Nanobody design against a DUF3263 domain-containing protein from Rhodococcus

The chemical problem at this site was a mostly helical surface where leucines and aromatic rings lay among acidic and basic side chains. A binder had to cover the greasy parts without leaving buried charges unpaired. The target was a DUF3263 domain-containing protein from an unclassified Rhodococcus, and the binder was a 123-residue nanobody. All structures here were modeled, so read every effect on binding as a prediction, not a measurement.

Target sequence: MRTTPHSRETFDLVNFAAKWHPYGGASAEEIMVTFGLTPELYELRLGHALDFYRSEQLHLSQELHRNMRSFCWKRVERRERGCTRTATP

Starting nanobody: QVQLVETGGGLVQAGGSLRLSCAASGSISSPGVVGWFRQAPGKEREFVATISWFEDFTYYADSVKGRFTISRDNGKNMVYLQMHSLKPEDTAIYYCAAGRRLRGTEPSQWRYWGQGTQVTVSS

Predicted complex (target, then binder):
Amino acid sequence: MRTTPHSRETFDLVNFAAKWHPYGGASAEEIMVTFGLTPELYELRLGHALDFYRSEQLHLSQELHRNMRSFCWKRVERRERGCTRTATP
Amino acid sequence: QVQLVETGGGLVQAGGSLRLSCAASGSISSPGVVGWFRQAPGKEREFVATISWFEDFTYYADSVKGRFTISRDNGKNMVYLQMHSLKPEDTAIYYCAAGRRLRGTEPSQWRYWGQGTQVTVSS
């Protein structure tokens, strides 16, 4: 069960993602300035938190939580597929 | 470029305990999740448990919840599956896998796989 002080950083990621969600998500530049993370690492950490916690624990509506999770993982999948297609020898 | 090697499988009596280890070489940060799957004879590979490499976020199949515990040691690049209260239906080849998604229950969602370790639970 989740009980550690590191929850603060995780909730910061979720709150930041929620702030930028209506605008299509945060830019790579905003992510780097705020957290010092690449978009790839940011999306993985965010996605894990969205998968692990219930909406109530994140202070999100069920609809927003579901939409954020869906968009997060779609961005991860697109990035992965893009790398695969661009590696043509 | 992650290589995974499972150890700790064997024969154990029903009700017994066993601890599986998964040694990783390479960077797990890129996939971000390590998980255990299992495959019984004549069945498809099925999800058992996952853990985030970044935090102790875990996810378990209902059939093992309360009996199995997944854990990690980032310093040793190891992931463990502690199994208690083993049943004959837990008999399977257990695979360590690395992927991106904590709730990735489908084998096709996982890029890196170990070769597996046999667990046999006798009555």
């Amino acid at each position: 069960m989740r009980t550690t002080p590191h929850s603060r950083e995780t909730f910061d990621l979720v709150n930041f993602a929620a702030k930028w969600h209506p605008y299509g998500g945060a830019s790579a530049e905003e992510i780097m300035v705020t957290f010092g993370l690449t978009p790839e690492l940011y999306e993985l950490r965010l996605g894990h938190a969205l998968d692990f916690y219930r909406s109530e624990q994140l202070h999100l509506s069920q609809e927003l939580h579901r939409n954020m999770r869906s968009f997060c993982w779609k961005r991860v999948e697109r990035r992965e597929r893009g790398c695969t297609r661009t590696a043509t020898p | 470029q992650v290589q995974l090697v499972e150890t700790g499988g064997g024969l154990v009596q029903a009700g017994g305990s066993l601890r599986l280890s998964c040694a990783a070489s390479g960077s797990i940060s890129s996939p971000g999740v390590v998980g255990w799957f299992r495959q019984a004879p004549g069945k498809e590979r099925e999800f058992v448990a996952t853990i985030s490499w970044f935090e102790d976020f875990t996810y378990y199949a209902d059939s093992v919840k309360g009996r199995f515990t997944i854990s990690r040691d980032n310093g040793k690049n190891m992931v463990y599956l502690q199994m208690h209260s083993l049943k004959p239906e837990d008999t399977a080849i257990y695979y360590c896998a690395a992927g991106r998604r904590l709730r990735g229950t489908e084998p096709s969602q996982w890029r890196y796989w170990g070769q597996g370790t046999q667990v046999t639970v006798s009555s």

Numbering is sequential along each chain, not by an antibody scheme. Every swap was made in the nanobody, on the best design so far, which I call the parent.

At the start, the target's H48 was surrounded by the binder's V33 from CDR1, S52, F54 and F57 from CDR2, and the backbone of R100 from CDR3. CDR3 also paired arginines with the target's D51 and E80.

Trial 1 swapped E to V at position 55 and R to F at position 101. The model suggested that this left affinity far lower than before. E55 had hydrogen-bonded to the target's T10, while R101 had formed a salt bridge with its D51 and lain against W73. Neither replacement could supply those polar interactions, though with no reliable pose, the new contacts were unknown.

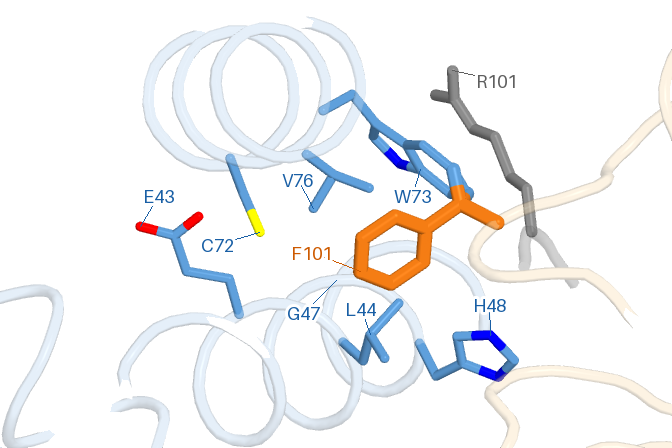
R to F at position 101 near the target's H48 and W73, with the old side chain gray, the new one orange and target residues blue. The close-ups each come from a single predicted structure, whose polar contacts are dashed; a bond that most other predictions lack is treated as absent in the text.

Trial 2 swapped E to L at position 55, F to H at position 57 and R to A at position 103. Predicted affinity went down. F57 had spread across the target's T10, H48, A49, F52 and Y53, whereas the more polar histidine kept only F52. Alanine lost R103's hold on the target's D51. L55 found the target's H48 and F52, but the pose shifted and the binder's V33 and S52 left H48.

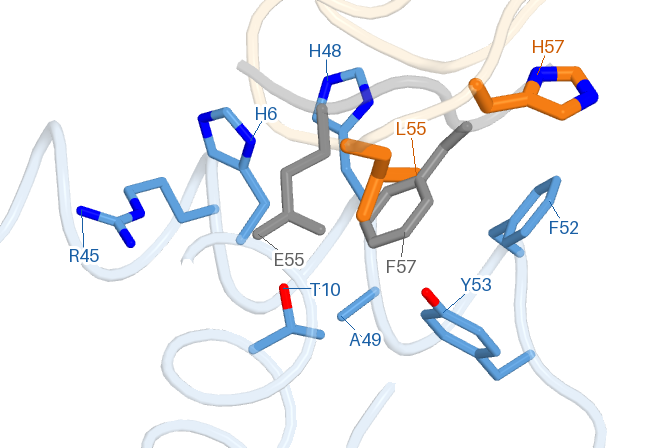
F to H at position 57 and E to L at position 55, with the target's T10, H48 and F52.

Trial 3 swapped W to L at position 53 and R to Y at position 103. For predicted binding, this was harmful. Tyrosine rested on the target's D51 and F52 and removed a positive charge near R69, but gave up a hydrogen bond to the D51 backbone. Position 53 made no lasting target contact either way, although the tryptophan may have supported CDR2.

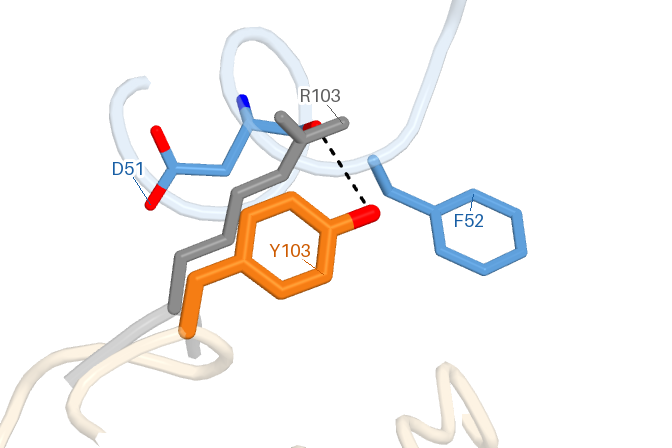
R to Y at position 103, with the target's D51 and F52.

Trial 4 made two changes, P to R at position 31 and R to K at position 100. The computed outcome was an improvement, and this became the parent. Proline in CDR1 had only grazed the target's L44, but arginine reached E80 to form a salt bridge. K100 preserved the old contacts with the target's L44, H48 and E80. The added charge pair was the likeliest explanation, though neither swap was tested alone.

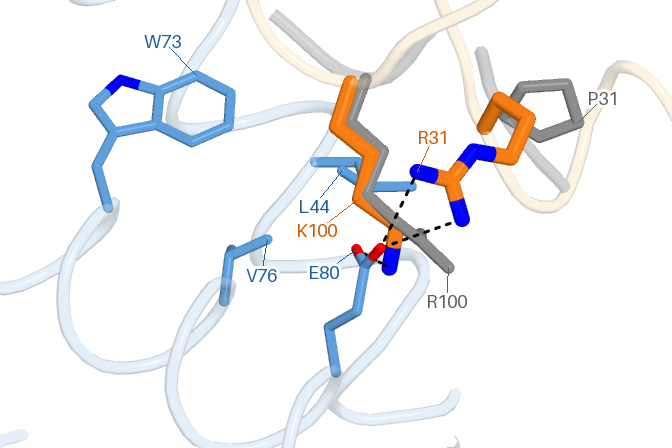
P to R at position 31 and R to K at position 100, with the target's L44 and E80.

Trial 5 swapped F to Y at position 54 and F to L at position 57, which was expected to weaken the complex greatly. F54 had nestled among the target's L41, L44, R45 and H48, but tyrosine kept only L41 and R45, perhaps because its hydroxyl fitted poorly there. The smaller L57 lost the target's T10 and A49. A new salt bridge from the binder's E55 to the target's R45 apparently could not compensate.

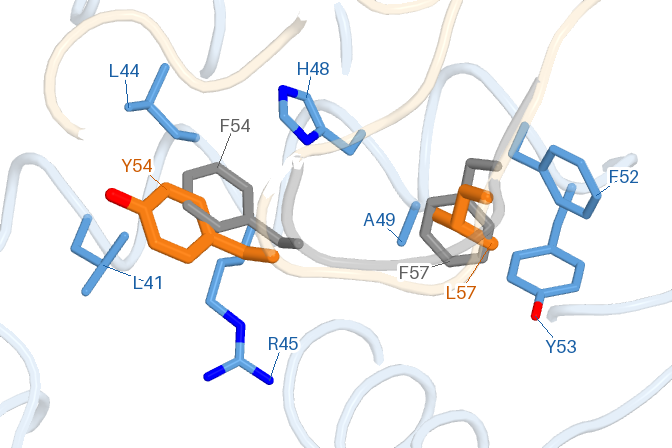
F to Y at position 54 and F to L at position 57, with the target's L41, L44, H48 and F52.

Trial 6 swapped G to F at position 32, F to L at position 54 and E to K at position 55. Modeled affinity ended up far below the parent's. Leucine left the phenylalanine's patch and merely brushed the target's H6, while F32 and K55 found no stable partner. The binder's R31 traded the target's E80 for E40, and S52 lost its hydrogen bond to H48.

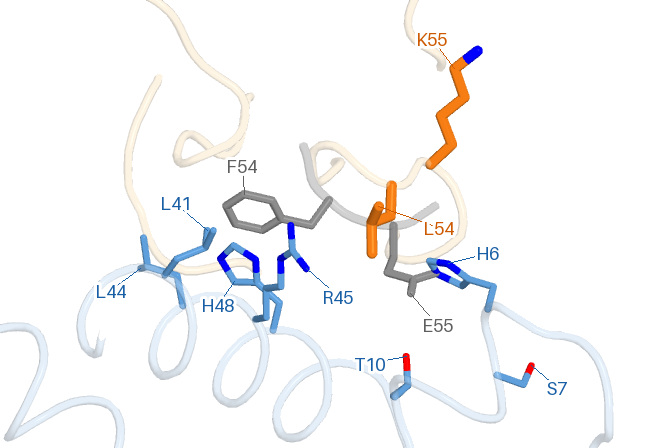
F to L at position 54 and E to K at position 55, with the target's H6, T10, L44 and H48.

Trial 7 swapped S to Q at position 52 and K to R at position 100. Predicted affinity fell sharply, and no dependable pose emerged. Arginine at 100 had been accommodated in the starting design, so suspicion fell on glutamine. The little serine had hydrogen-bonded to the target's H48, and a longer side chain may not have fitted.

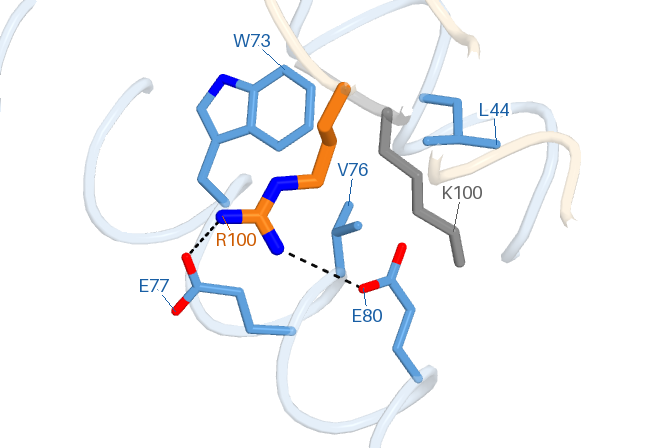
K to R at position 100, with the target's L44, V76 and E80.

Trial 8 swapped S to Y at position 30, R to Y at position 31 and L to M at position 102. For modeled binding, this was very harmful. Both tyrosines only skimmed the target's L44, and the salt bridge from position 31 to E80 was gone. Methionine touched the target's H48 instead of D51 and F52. The extra aromatic bulk in CDR1 seemed to buy little.

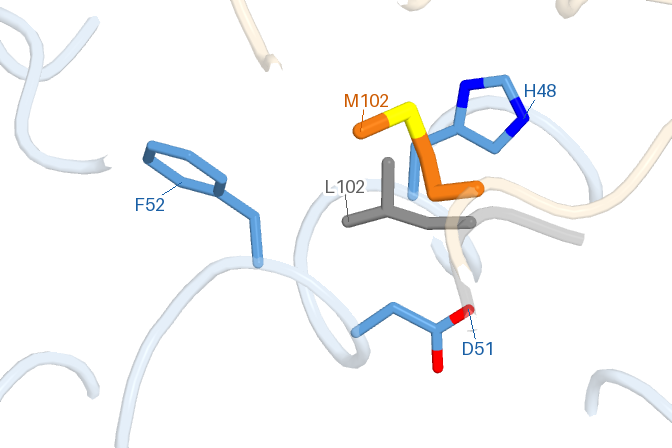
L to M at position 102, with the target's H48, D51 and F52.

Trial 9 introduced V to H at position 33, F to T at position 57 and R to H at position 111. The predicted outcome was a steep decline, with no trustworthy pose. V33 and F57 had both leaned on the target's H48, and R111 in the parent's CDR3 had paired with E80. Lost nonpolar packing or lost charge could each have been responsible.

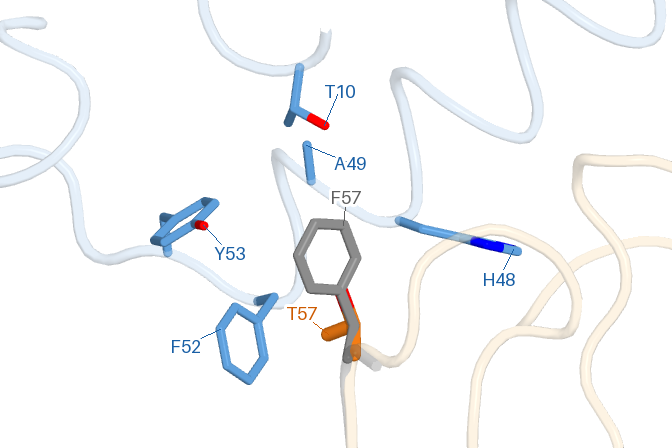
F to T at position 57, laid onto the parent's pose, with the target's H48, F52 and Y53.

Trial 10 swapped S to K at position 52 and F to M at position 57. This was expected to weaken the complex severely, and the model could not place the binder with confidence. Lysine probably crowded the target's H48 where serine had bonded to it, and methionine lacked the flat ring that had covered the target's F52 and Y53.

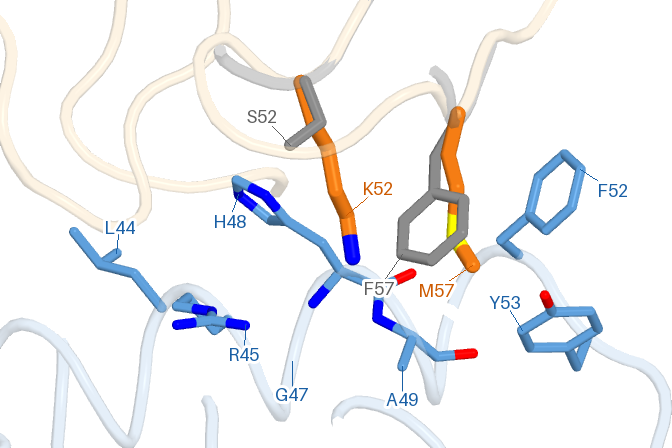
S to K at position 52 and F to M at position 57, laid onto the parent's pose, with the target's H48, F52 and Y53.

Trial 11 swapped V to I at position 34, R to Y at position 103 and G to A at position 104. The model put affinity higher than before, and all three were carried forward. Tyrosine kept contact with the target's D51 without putting a like charge beside R69. Unlike in trial 3, which also changed W53, the parent's R103 had no backbone hydrogen bond to lose. I34 and A104 had no persistent target contacts but may have steadied the loops. The binder's L102 lost the target's D51 and F52, so contacts explained the gain only partly.

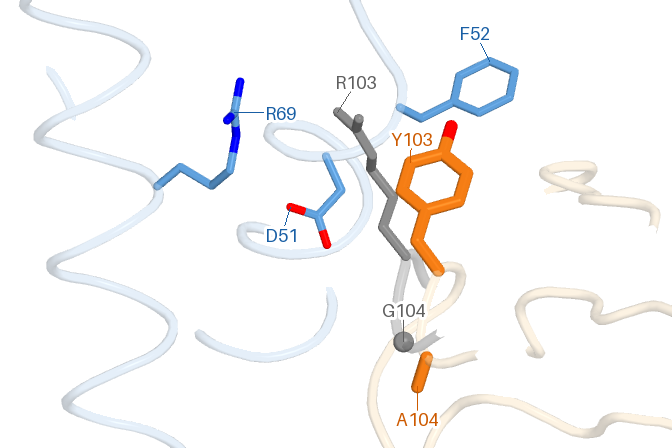
R to Y at position 103 and G to A at position 104, with the target's D51, F52 and R69.

Trial 12 swapped F to W at position 54, E to Q at position 55 and R to Q at position 101. Predicted affinity dropped a long way. The bulkier tryptophan retained only the target's L44, Q55 moved from H6 and T10 to R45 and H48, and Q101 lost D51 and W73. In the shifted pose, the binder's R31 paired with the target's D51 instead of E80, while V33 and S52 came away from H48.

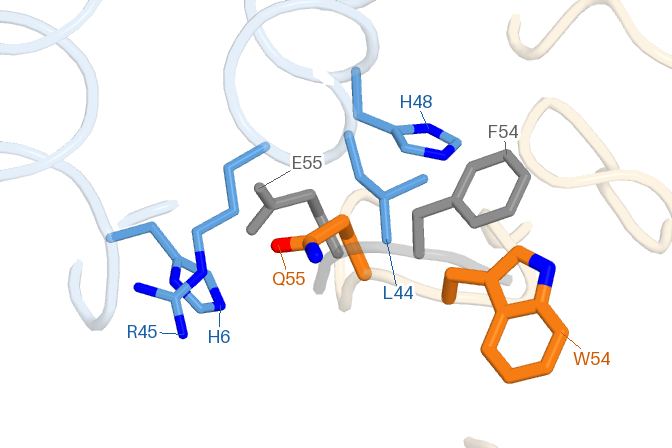
F to W at position 54 and E to Q at position 55, with the old binder laid onto the new pose by the target's L44, R45 and H48.

Trial 13 swapped R to I at position 31, K to R at position 100 and Y to R at position 103. For predicted binding, this was detrimental. R100 kept its salt bridge to the target's E80 but lacked lysine's contact with V76, and both I31 and R111 were left without a bridge to E80. That probably outweighed R103's hydrogen bond to the target's D51 backbone and the recovered packing of the binder's L102.

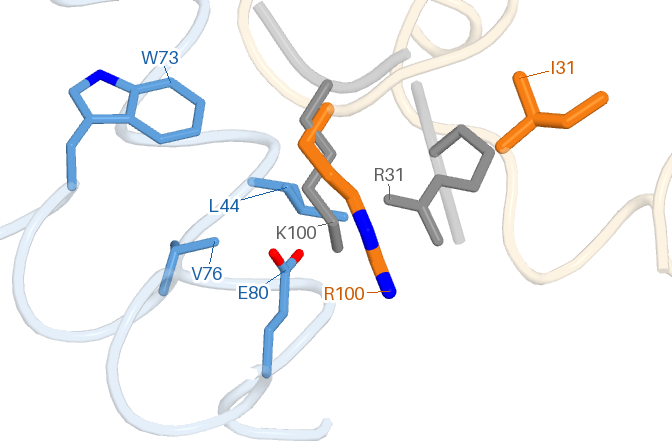
R to I at position 31 and K to R at position 100, with the target's L44, V76 and E80.

Trial 14 brought in S to R at position 29 and E to D at position 55. The computed result was a large decline. Where serine had hardly touched the target, R29 lay against L41 and formed a salt bridge with E40. The shorter D55 kept the hydrogen bond to the target's T10 but lost H6. The pose moved and the binder's R31 let go of E80, so the new charge pair may have cost a more useful one.

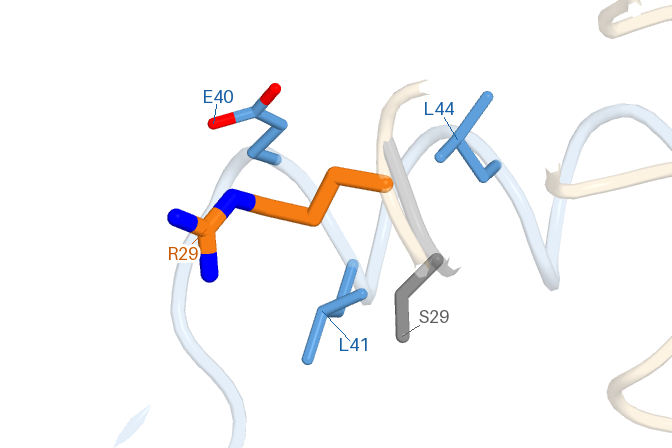
S to R at position 29, with the old binder laid onto the new pose by the target's E40, L41 and L44.

Trial 15 swapped S to V at position 29, F to M at position 54 and Y to F at position 103, which was expected to leave the complex much weaker. V29 made no steady contact, and F103 sat on the target's D51 as tyrosine had. Methionine kept only the target's R45, making it the main suspect. The binder's R31, S52 and E55 also lost their bonds to the target's E80, H48 and T10, respectively.

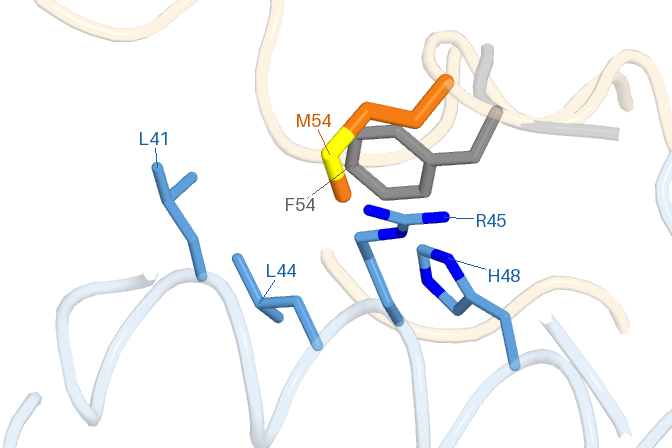
F to M at position 54, with the target's L41, L44, R45 and H48.

Trial 16 swapped K to Y at position 100, R to S at position 101 and Y to F at position 103. The model suggested far lower affinity. Y100 still covered the target's L44 and V76 but offered E80 a neutral hydrogen bond in place of a salt bridge. S101 scarcely reached the target's D51 and lost W73, while F103 stayed on D51. With packing largely intact, the missing charges were the likely cause.

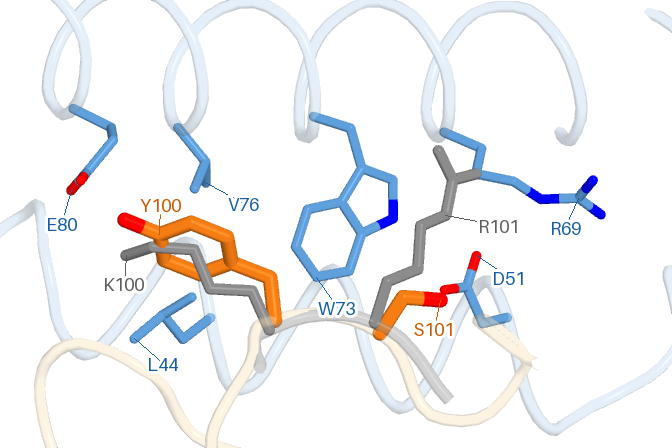
K to Y at position 100 and R to S at position 101, with the target's D51, W73 and E80.

Trial 17 swapped S to T at position 29 and E to M at position 55. Predicted affinity went down. Threonine, like serine, just grazed the target's L41 and L44. Methionine could not replace glutamate's hydrogen bond to the target's T10 and made only glancing contacts, and the neighboring F54 slipped off the target's H48.

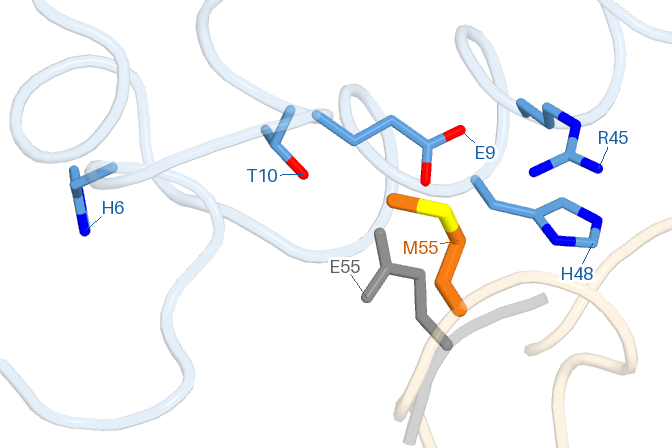
E to M at position 55, with the target's H6, T10 and H48.

Trial 18 swapped F to Y at position 54, K to R at position 100 and R to S at position 101. For modeled binding, this was very damaging. R100 bridged to both E40 and E80 on the target, but Y54 again lost L44 and H48, and S101 gave up the salt bridge to D51. The binder's S52 and E55 also lost their hydrogen bonds to the target's H48 and T10.

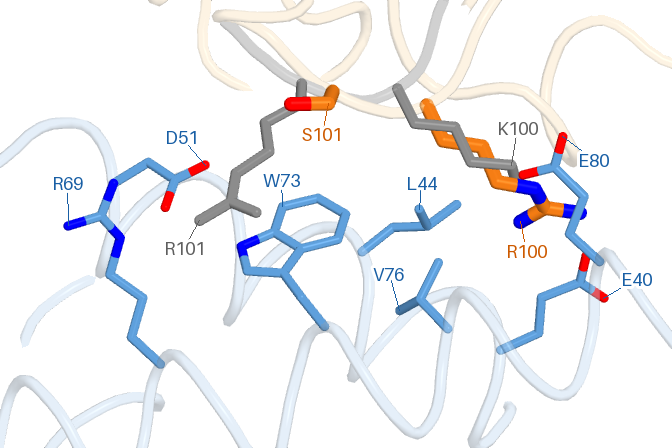
K to R at position 100 and R to S at position 101, with the target's E40, D51, W73 and E80.

Trial 19 made the swaps F to A at position 54 and R to L at position 101. The predicted outcome was a major decline, with no credible pose. Alanine was presumably too small to cover the target's L41 and L44, and leucine had no charge to offer D51.

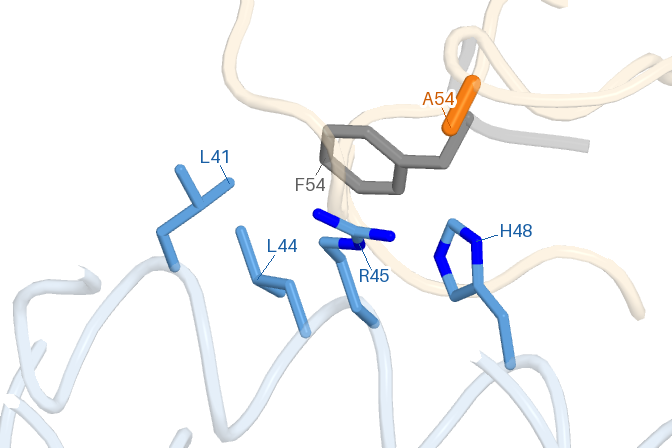
F to A at position 54, laid onto the parent's pose, with the target's L41, L44, R45 and H48.

The best design overall came from trial 11, carrying R31, I34, K100, Y103 and A104. Its modeled interface was confident, and its predicted binding was far better than at the start.

Final nanobody: QVQLVETGGGLVQAGGSLRLSCAASGSISSRGVIGWFRQAPGKEREFVATISWFEDFTYYADSVKGRFTISRDNGKNMVYLQMHSLKPEDTAIYYCAAGKRLYATEPSQWRYWGQGTQVTVSS

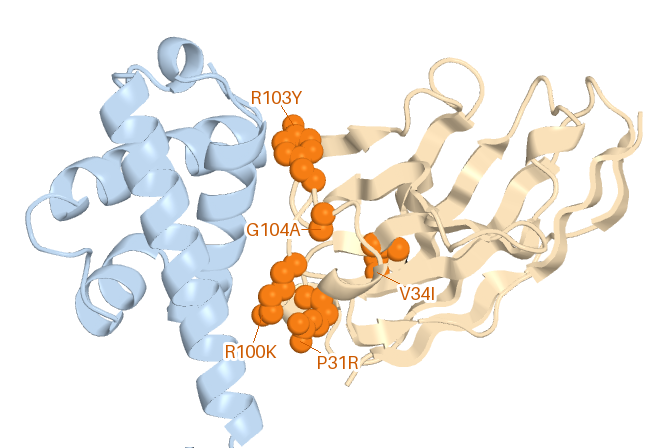
The whole final complex, with the target pale blue, the binder pale orange and side chains that differ from the start as orange spheres.

Since swaps always came in groups, what this target wanted had to be inferred from patterns. The predictions favored a snug fit around the target's H48, using the binder's V33, a small hydrogen-bonding S52 and phenylalanines at 54 and 57. F54 also covered the target's L41, L44 and R45, and F57 its A49, F52 and Y53. Around that core, they favored glutamate at 55 for the target's T10, arginine at 101 for D51 and W73, and positive side chains at 31, 100 and 111 converging on E80. Tyrosine at 103 suited the final combination, though it was no general fix.

The predictions argued against replacing either phenylalanine, even with another aromatic, lengthening position 52, or removing the charges facing the target's D51 and E80. Nor did they reward reaching for the target's E40 or R45, since every variant that gained a salt bridge there lost other contacts and fared worse.